Nanobody design against a DUF7344 protein from Halovivax ruber

The target was a DUF7344 domain-containing protein from Halovivax ruber, possibly a single domain of it. The site was mostly helical, with exposed valines, histidines and a tyrosine among polar and acidic side chains. Every structure here was computed, and every binding outcome was inferred from those models rather than measured.

Target sequence: MSRGNEDAPNKHQLSVDLVLEILSQYQRREILRFCRDAPTNTFPMHQVITHLRDIEAELNDEEPGTDHLQSVLMHVHGPKLDTVGLVEYDIGEQYIEYFPNDQIETALEHIDRMEDDW

Starting nanobody: QVQLQESGGGLVQAGGSLRLSCAASGSIRSIEYAGWYRQAPGKEREQVAGITEDGSTEYADSVKGRFTISRDNDTVYLQMNSLKPEDTAVYYCAAIIELRGSSGFPYLYWGQGTQVTVSS

Structure prediction before any mutation:
Amino acid sequence: MSRGNEDAPNKHQLSVDLVLEILSQYQRREILRFCRDAPTNTFPMHQVITHLRDIEAELNDEEPGTDHLQSVLMHVHGPKLDTVGLVEYDIGEQYIEYFPNDQIETALEHIDRMEDDW
Amino acid sequence: QVQLQESGGGLVQAGGSLRLSCAASGSIRSIEYAGWYRQAPGKEREQVAGITEDGSTEYADSVKGRFTISRDNDTVYLQMNSLKPEDTAVYYCAAIIELRGSSGFPYLYWGQGTQVTVSS
Repeated sequence: MSRGNEDAPNKHQLSVDLVLEILSQYQRREILRFCRDAPTNTFPMHQVITHLRDIEAELNDEEPGTDHLQSVLMHVHGPKLDTVGLVEYDIGEQYIEYFPNDQIETALEHIDRMEDDW
Repeated sequence: QVQLQESGGGLVQAGGSLRLSCAASGSIRSIEYAGWYRQAPGKEREQVAGITEDGSTEYADSVKGRFTISRDNDTVYLQMNSLKPEDTAVYYCAAIIELRGSSGFPYLYWGQGTQVTVSS
């Protein structure tokens, strides 16, 4: 019996080094937090972009442009997350699909606890 | 703090070739992505070619087979062959760069542009 309807086993067991590389950039952590906490596993890209813009505005009092964030998502974060099987993204239809990974979500939980203590 | 400097533009006859260079300078930790864009008078800026950190490339349909993007350290190149008058435009280098000493925040930077003019 599978765990949930659209949930499949992870494509890869990730090395510690790869987990740390993925989580080393705060924008990738915020993307993964958005995906983890959402009620669905498929999202329009604009929802992820809006999330990142709101986070950047709170941290820096300046909003990066939507074109900037779309470029970074499309050319940097999307490919890195896709390569390890955490997301699939469809540039033509402008959607991101999230595939939960226990190693990543466990590591994110630990980082969340560390940030709570800081 | 980061500067992108394009060079290699100029005037060339149709069927000719040009090689554009874009040198990135500053306290660069990594270039996560680089691309070439162009804008002709009265038209919207369009992506011509892109190259990711791992070397994967992408091209606009209008230039496939004629243009080749490549990278060597902090310099990005665009080899343009079989040039057509329709390729006439200002060509801009763009790169997503993570700086040393930053919080690891990649940011998109643009060059000033270099003119390419292809005469018939």

Numbering runs sequentially along each chain, without an antibody scheme. Initially, the binder's CDR3 made most of the contacts: Ile96 lay against target Ser71, Val72 and Val76, Phe105 against Tyr26, Gln27 and Glu56, Pro106 against Gln25, and Tyr107 and Leu108 against His68. In CDR1, Glu32 met target Val76 and Tyr33 met His75, while Glu53 in CDR2 formed a salt bridge with target Lys80.

Each design was built on and compared with the reference, meaning the best design up to that point. Substitutions always refer to the binder.

1. My read on Tyr33 to Thr, Gly104 to Arg and Pro106 to Tyr together was a probable loss in predicted affinity. Tyr33 had rested on target His75, while Gly104 and Pro106 had lain by Gln25. The variant could not be placed reliably on the target, so its contacts were unknown and no single substitution could be blamed. The starting design remained the reference.

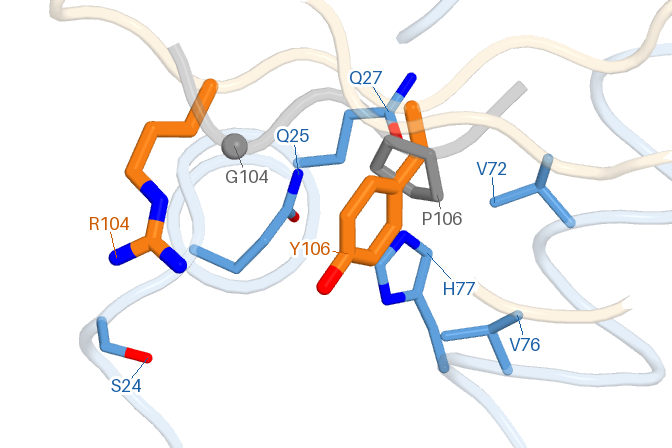
Gly104 to Arg and Pro106 to Tyr near target Gln25, Gln27, Val72 and Val76, with old side chains gray, new ones orange and target residues blue. The close-ups each come from a single predicted structure, whose polar contacts are dashed; some don't hold up in repeat predictions, and the text doesn't count them.

2. Following Tyr33 to Asp, the binder was predicted to bind more weakly. Again, no dependable binding geometry emerged. A short carboxylate was probably a poor replacement for the aromatic ring that had covered target His75, and Tyr33 stayed.

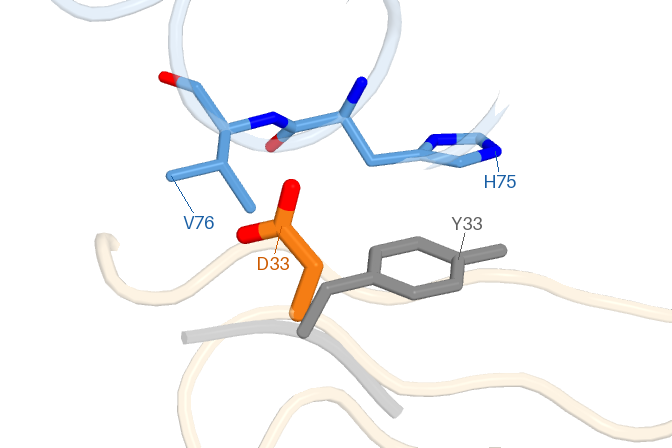
Tyr33 to Asp, overlaid on the earlier design's pose, beside target His75 and Val76.

3. Introduced into CDR3, Pro106 to Leu gave a greatly improved predicted affinity. Proline had reached only target Gln25, whereas leucine also met Gln27, Val72 and Val76 and formed a backbone hydrogen bond to Gln27. Its branched side chain likely suited the valines, and removing proline also freed a backbone NH.

Nearby, binder Phe105 gained target Ile55 and Leu59, and Ile96 gained His75. The Glu53 salt bridge and Tyr107's contact with His68 were lost, apparently at an acceptable cost. This design became the reference.

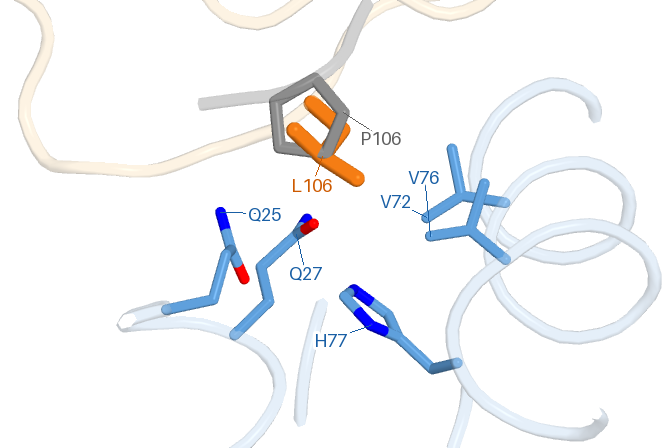
Pro106 to Leu among target Gln25, Gln27, Val72 and Val76.

4. I read Phe105 to Trp as a probable gain in modelled affinity. Tryptophan kept phenylalanine's contacts with target Tyr26, Gln27, Ile55, Glu56 and Leu59, reached Leu52, and hydrogen-bonded to Glu56. The indole seemed to fit this mixed pocket, offering both a larger nonpolar face and an NH donor.

Binder Ser103 also settled against Tyr26 and Tyr107 against Glu56, though Ile96 left Ser71 and His75. The new reference carried Trp105 and Leu106.

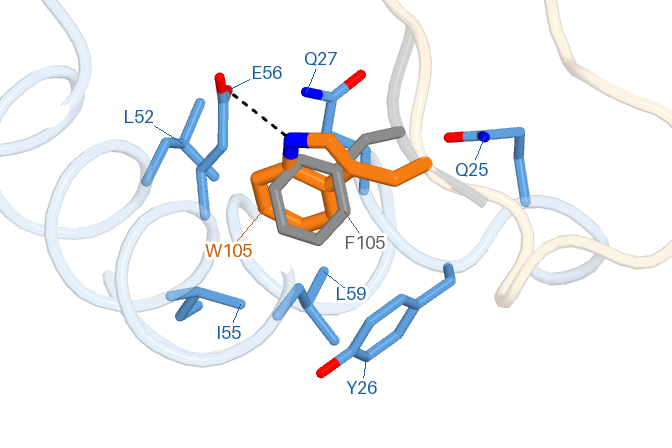
Phe105 to Trp with target Tyr26, Gln27, Leu52, Ile55, Glu56 and Leu59.

5. With Leu106 changed to Gln, the expected binding was weaker. Glutamine kept target Gln25 and the backbone hydrogen bond to Gln27, but no longer packed against Gln27, Val72 or Val76. This suggested that leucine's nonpolar side chain mattered beyond the backbone bond, and it was retained.

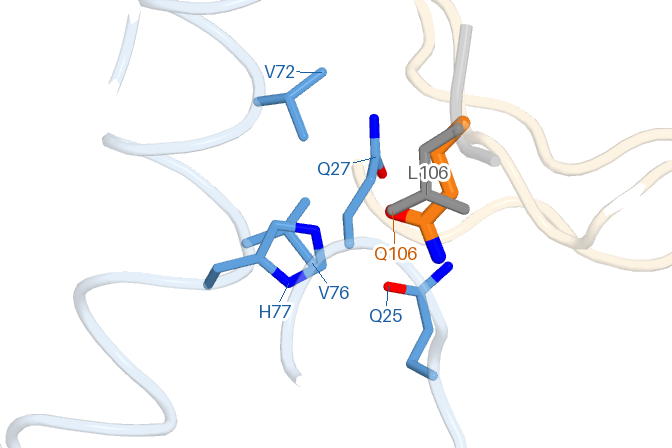
Leu106 to Gln near target Gln25, Gln27, Val72 and Val76.

6. Placed in CDR1, Tyr33 to Ser compromised the predicted affinity. Serine only grazed target His75 and Val76, and binder Tyr107 lost its contact with Glu56. A small hydroxyl apparently could not replace the ring against His75, so the substitution was dropped.

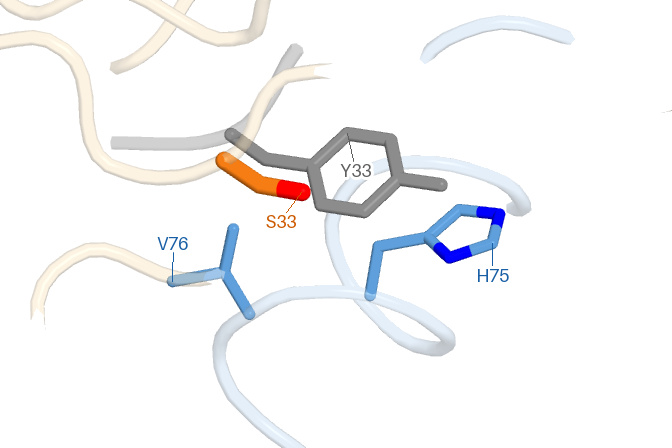
Tyr33 to Ser beside target His75 and Val76.

7. Ser103 to Asn probably made no real difference to computed affinity. Serine had rested against target Tyr26, which asparagine merely brushed, suggesting that this CDR3 contact contributed little. The reference kept serine.

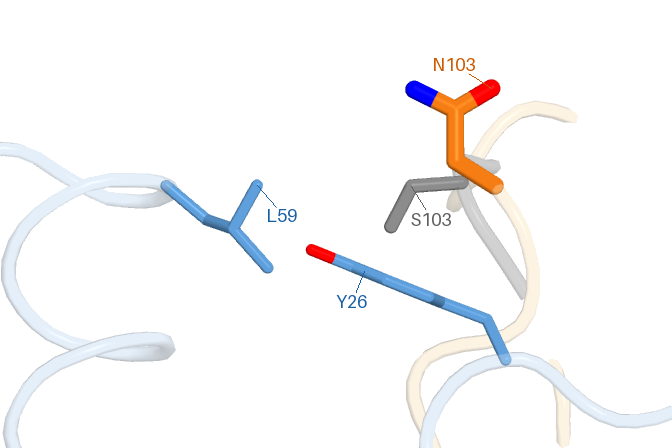
Ser103 to Asn near target Tyr26 and Leu59.

8. After Trp105 to Arg, the binder was predicted to bind far more weakly. Arginine stayed against target Tyr26 and Glu56, formed a salt bridge with Glu56 and hydrogen-bonded to Asn60, but gave up Gln27, Leu52, Ile55 and Leu59. Binder Ser103, Leu106 and Tyr107 also lost contacts, while Tyr33 and Ile96 gained some around His75. Charge pairing apparently could not make up for vacating the hydrophobic pocket, and Trp105 stayed.

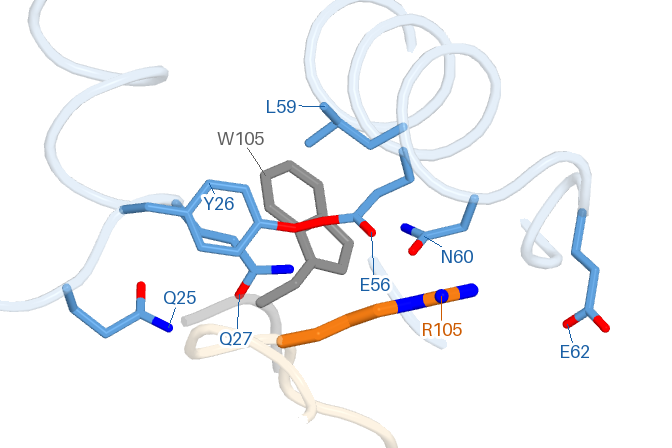
Trp105 to Arg with target Tyr26, Glu56, Leu59 and Asn60.

9. Introduced together, Tyr33 to Phe, Glu53 to Asp and Trp105 to Phe lowered the predicted affinity. Phe33 still covered target His75, and Asp53 formed a salt bridge with Lys80, which Glu53 had only skimmed in the reference. Phe105, however, lost Leu52 and the hydrogen bond to Glu56. Since this reversed design 4, it was the likeliest cause, though the other substitutions were not tested alone. None was carried forward from this design.

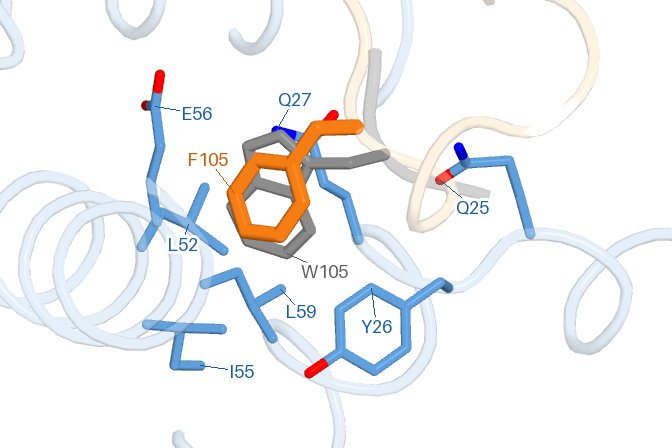
Trp105 to Phe among target Tyr26, Leu52, Ile55, Glu56 and Leu59.

10. My read on Glu32 to Ser, Ile96 to Val and Ser103 to Glu was a likely loss in computed affinity. Ser32 still met target Val76, and Val96 still met Val72 and Val76. Glu103 had little contact with Tyr26, and binder Leu106 slipped off Val76. Thinner packing around the valines was plausible, but the contacts identified no single cause. The reference was unchanged.

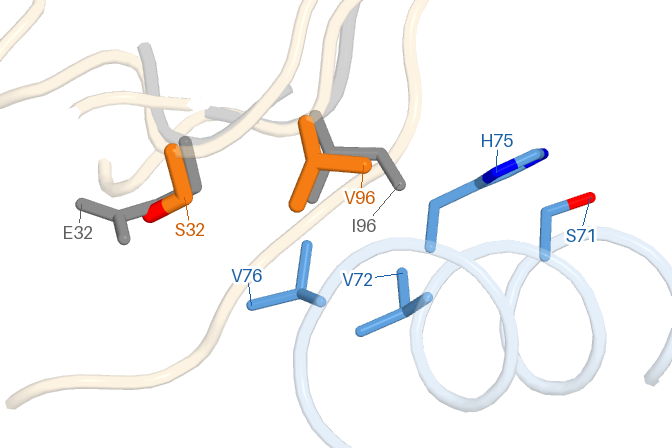
Ile96 to Val and Glu32 to Ser near target Val72, His75 and Val76.

11. Following Glu32 to Arg, Tyr107 to Glu and Leu108 to Arg, predicted binding was much weaker. Tyr107 had lain against target Glu56 and hydrogen-bonded to Asn60; glutamate lost both interactions and put a negative charge near Glu56. Arg32 kept Val76, and Arg108 kept His68 while adding Ser71. Repulsion from Glu56 was a reasonable suspect, although either arginine could have contributed. All three were discarded.

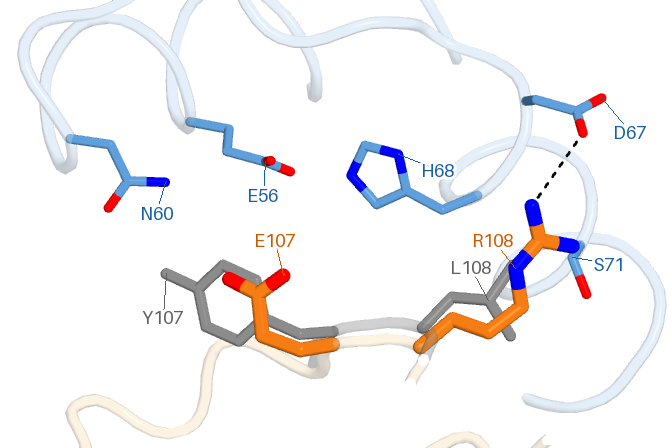
Tyr107 to Glu and Leu108 to Arg near target Glu56, Asn60, His68 and Ser71.

12. On its own, Tyr33 to Asn severely compromised the modelled affinity. Asparagine traded packing on target His75 for a hydrogen bond to its backbone, and binder Tyr107 lost both Glu56 and Asn60. As with aspartate and serine, a small polar group seemed unable to stand in for the ring. Tyr33 was kept.

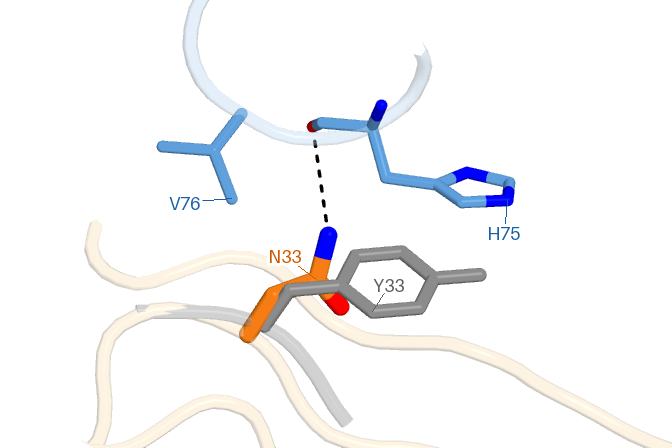
Tyr33 to Asn beside target His75 and Val76.

13. I read Gly104 to Leu as a probable loss in predicted affinity. Leucine preserved glycine's backbone hydrogen bond to target Gln25 and added packing on Tyr26, while binder Glu32 gained a salt bridge with Lys80. However, Ser103 left Tyr26, Leu106 left Val76 and Tyr107 left Glu56. Glycine may have allowed a loop shape that seated its neighbours better, and it stayed.

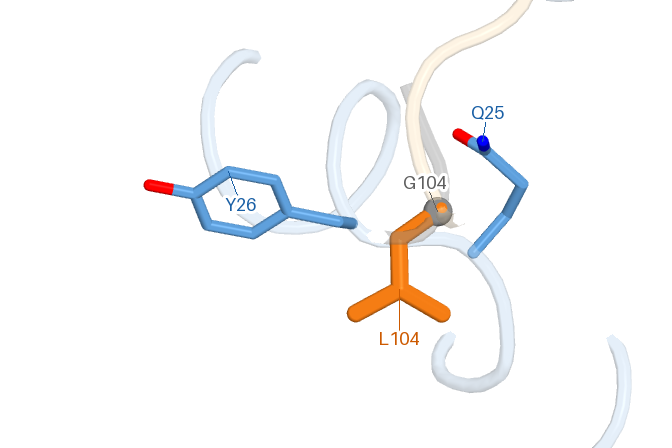
Gly104 to Leu next to target Gln25 and Tyr26.

14. With Leu108 changed to His, the binder was expected to bind less strongly. Both side chains lay against target His68. Binder Tyr33 gained a hydrogen bond to His75, but Leu106 lost Val76 and Tyr107 lost Glu56. The local contact did not explain the result, though CDR3 may have shifted. The substitution was not kept.

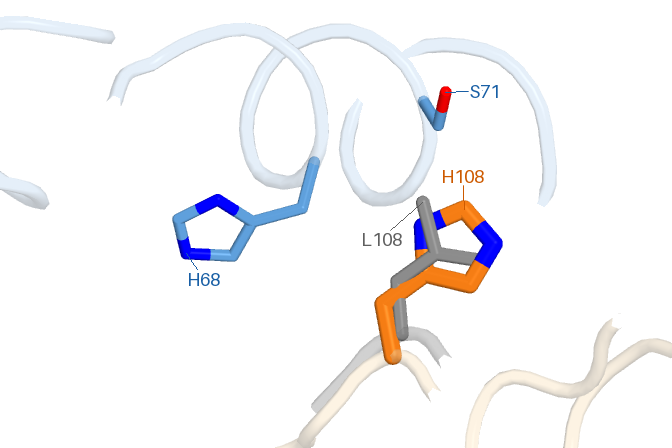
Leu108 to His near target His68 and Ser71.

15. Combined in the binder, Glu58 to Gln, Ser103 to Tyr and Gly104 to Trp reduced the computed affinity. Position 58 in CDR2 remained at the fringe of target His75. Tyr103 lost serine's contact with Tyr26 and found no steady partner, while Trp104 only kept the backbone bond to Gln25. Losing glycine may have hurt, as in design 13, but its effect was not isolated here. The reference stood.

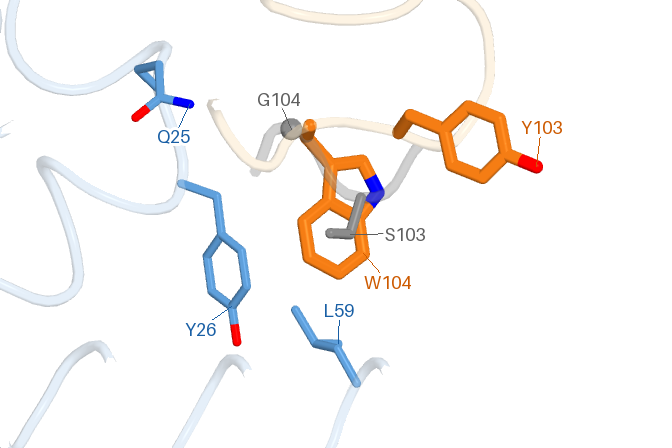
Ser103 to Tyr and Gly104 to Trp near target Gln25, Tyr26 and Leu59.

16. My read on Tyr33 to Phe, Thr52 to Ser and Leu108 to Glu was a probable gain in predicted affinity. Phe33 preserved the ring contact with target His75, and Ser52 in CDR2, like threonine, only grazed that residue. Glu108 kept leucine's contact with His68 and added a hydrogen bond to Ser71, whose hydroxyl suits a carboxylate. That bond was a plausible contributor, but credit belonged to the combination, which became the reference.

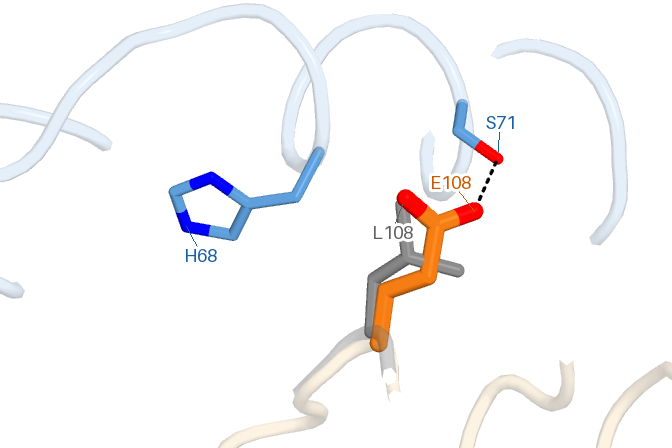
Leu108 to Glu with target His68 and Ser71.

Design 16 was the best overall, with a confidently modelled interface and far stronger predicted binding than the start. It carried Phe33, Ser52, Trp105, Leu106 and Glu108.

Final nanobody: QVQLQESGGGLVQAGGSLRLSCAASGSIRSIEFAGWYRQAPGKEREQVAGISEDGSTEYADSVKGRFTISRDNDTVYLQMNSLKPEDTAVYYCAAIIELRGSSGWLYEYWGQGTQVTVSS

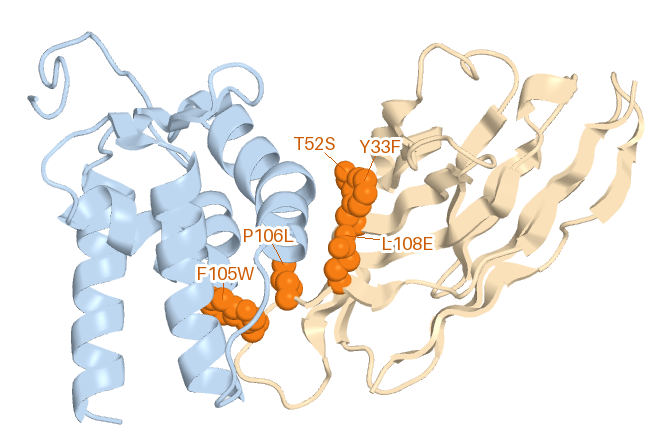
The final complex, with the target pale blue, the binder pale orange and side chains that differ from the start as orange spheres.

The predictions favored an interface carried by CDR3. Binder position 105 did best with tryptophan, packing against target Leu52, Ile55 and Leu59 and hydrogen-bonding to Glu56. Position 106 favored leucine, reaching from Gln25 and Gln27 toward the target's valines, beside Ile96. In CDR1, position 33 favored an aromatic ring against His75. Glycine suited position 104, while position 103 accepted serine or asparagine. Tyr107 against Glu56 and Asn60, and Glu108 by His68 and Ser71, had support only from designs with combined substitutions.

The models disfavored small polar residues at 33, arginine at 105, proline or glutamine at 106, bulk at 104 and, less certainly, negative charge at 107. New salt bridges and hydrogen bonds did not rescue designs that gave up the central aromatic and hydrophobic packing.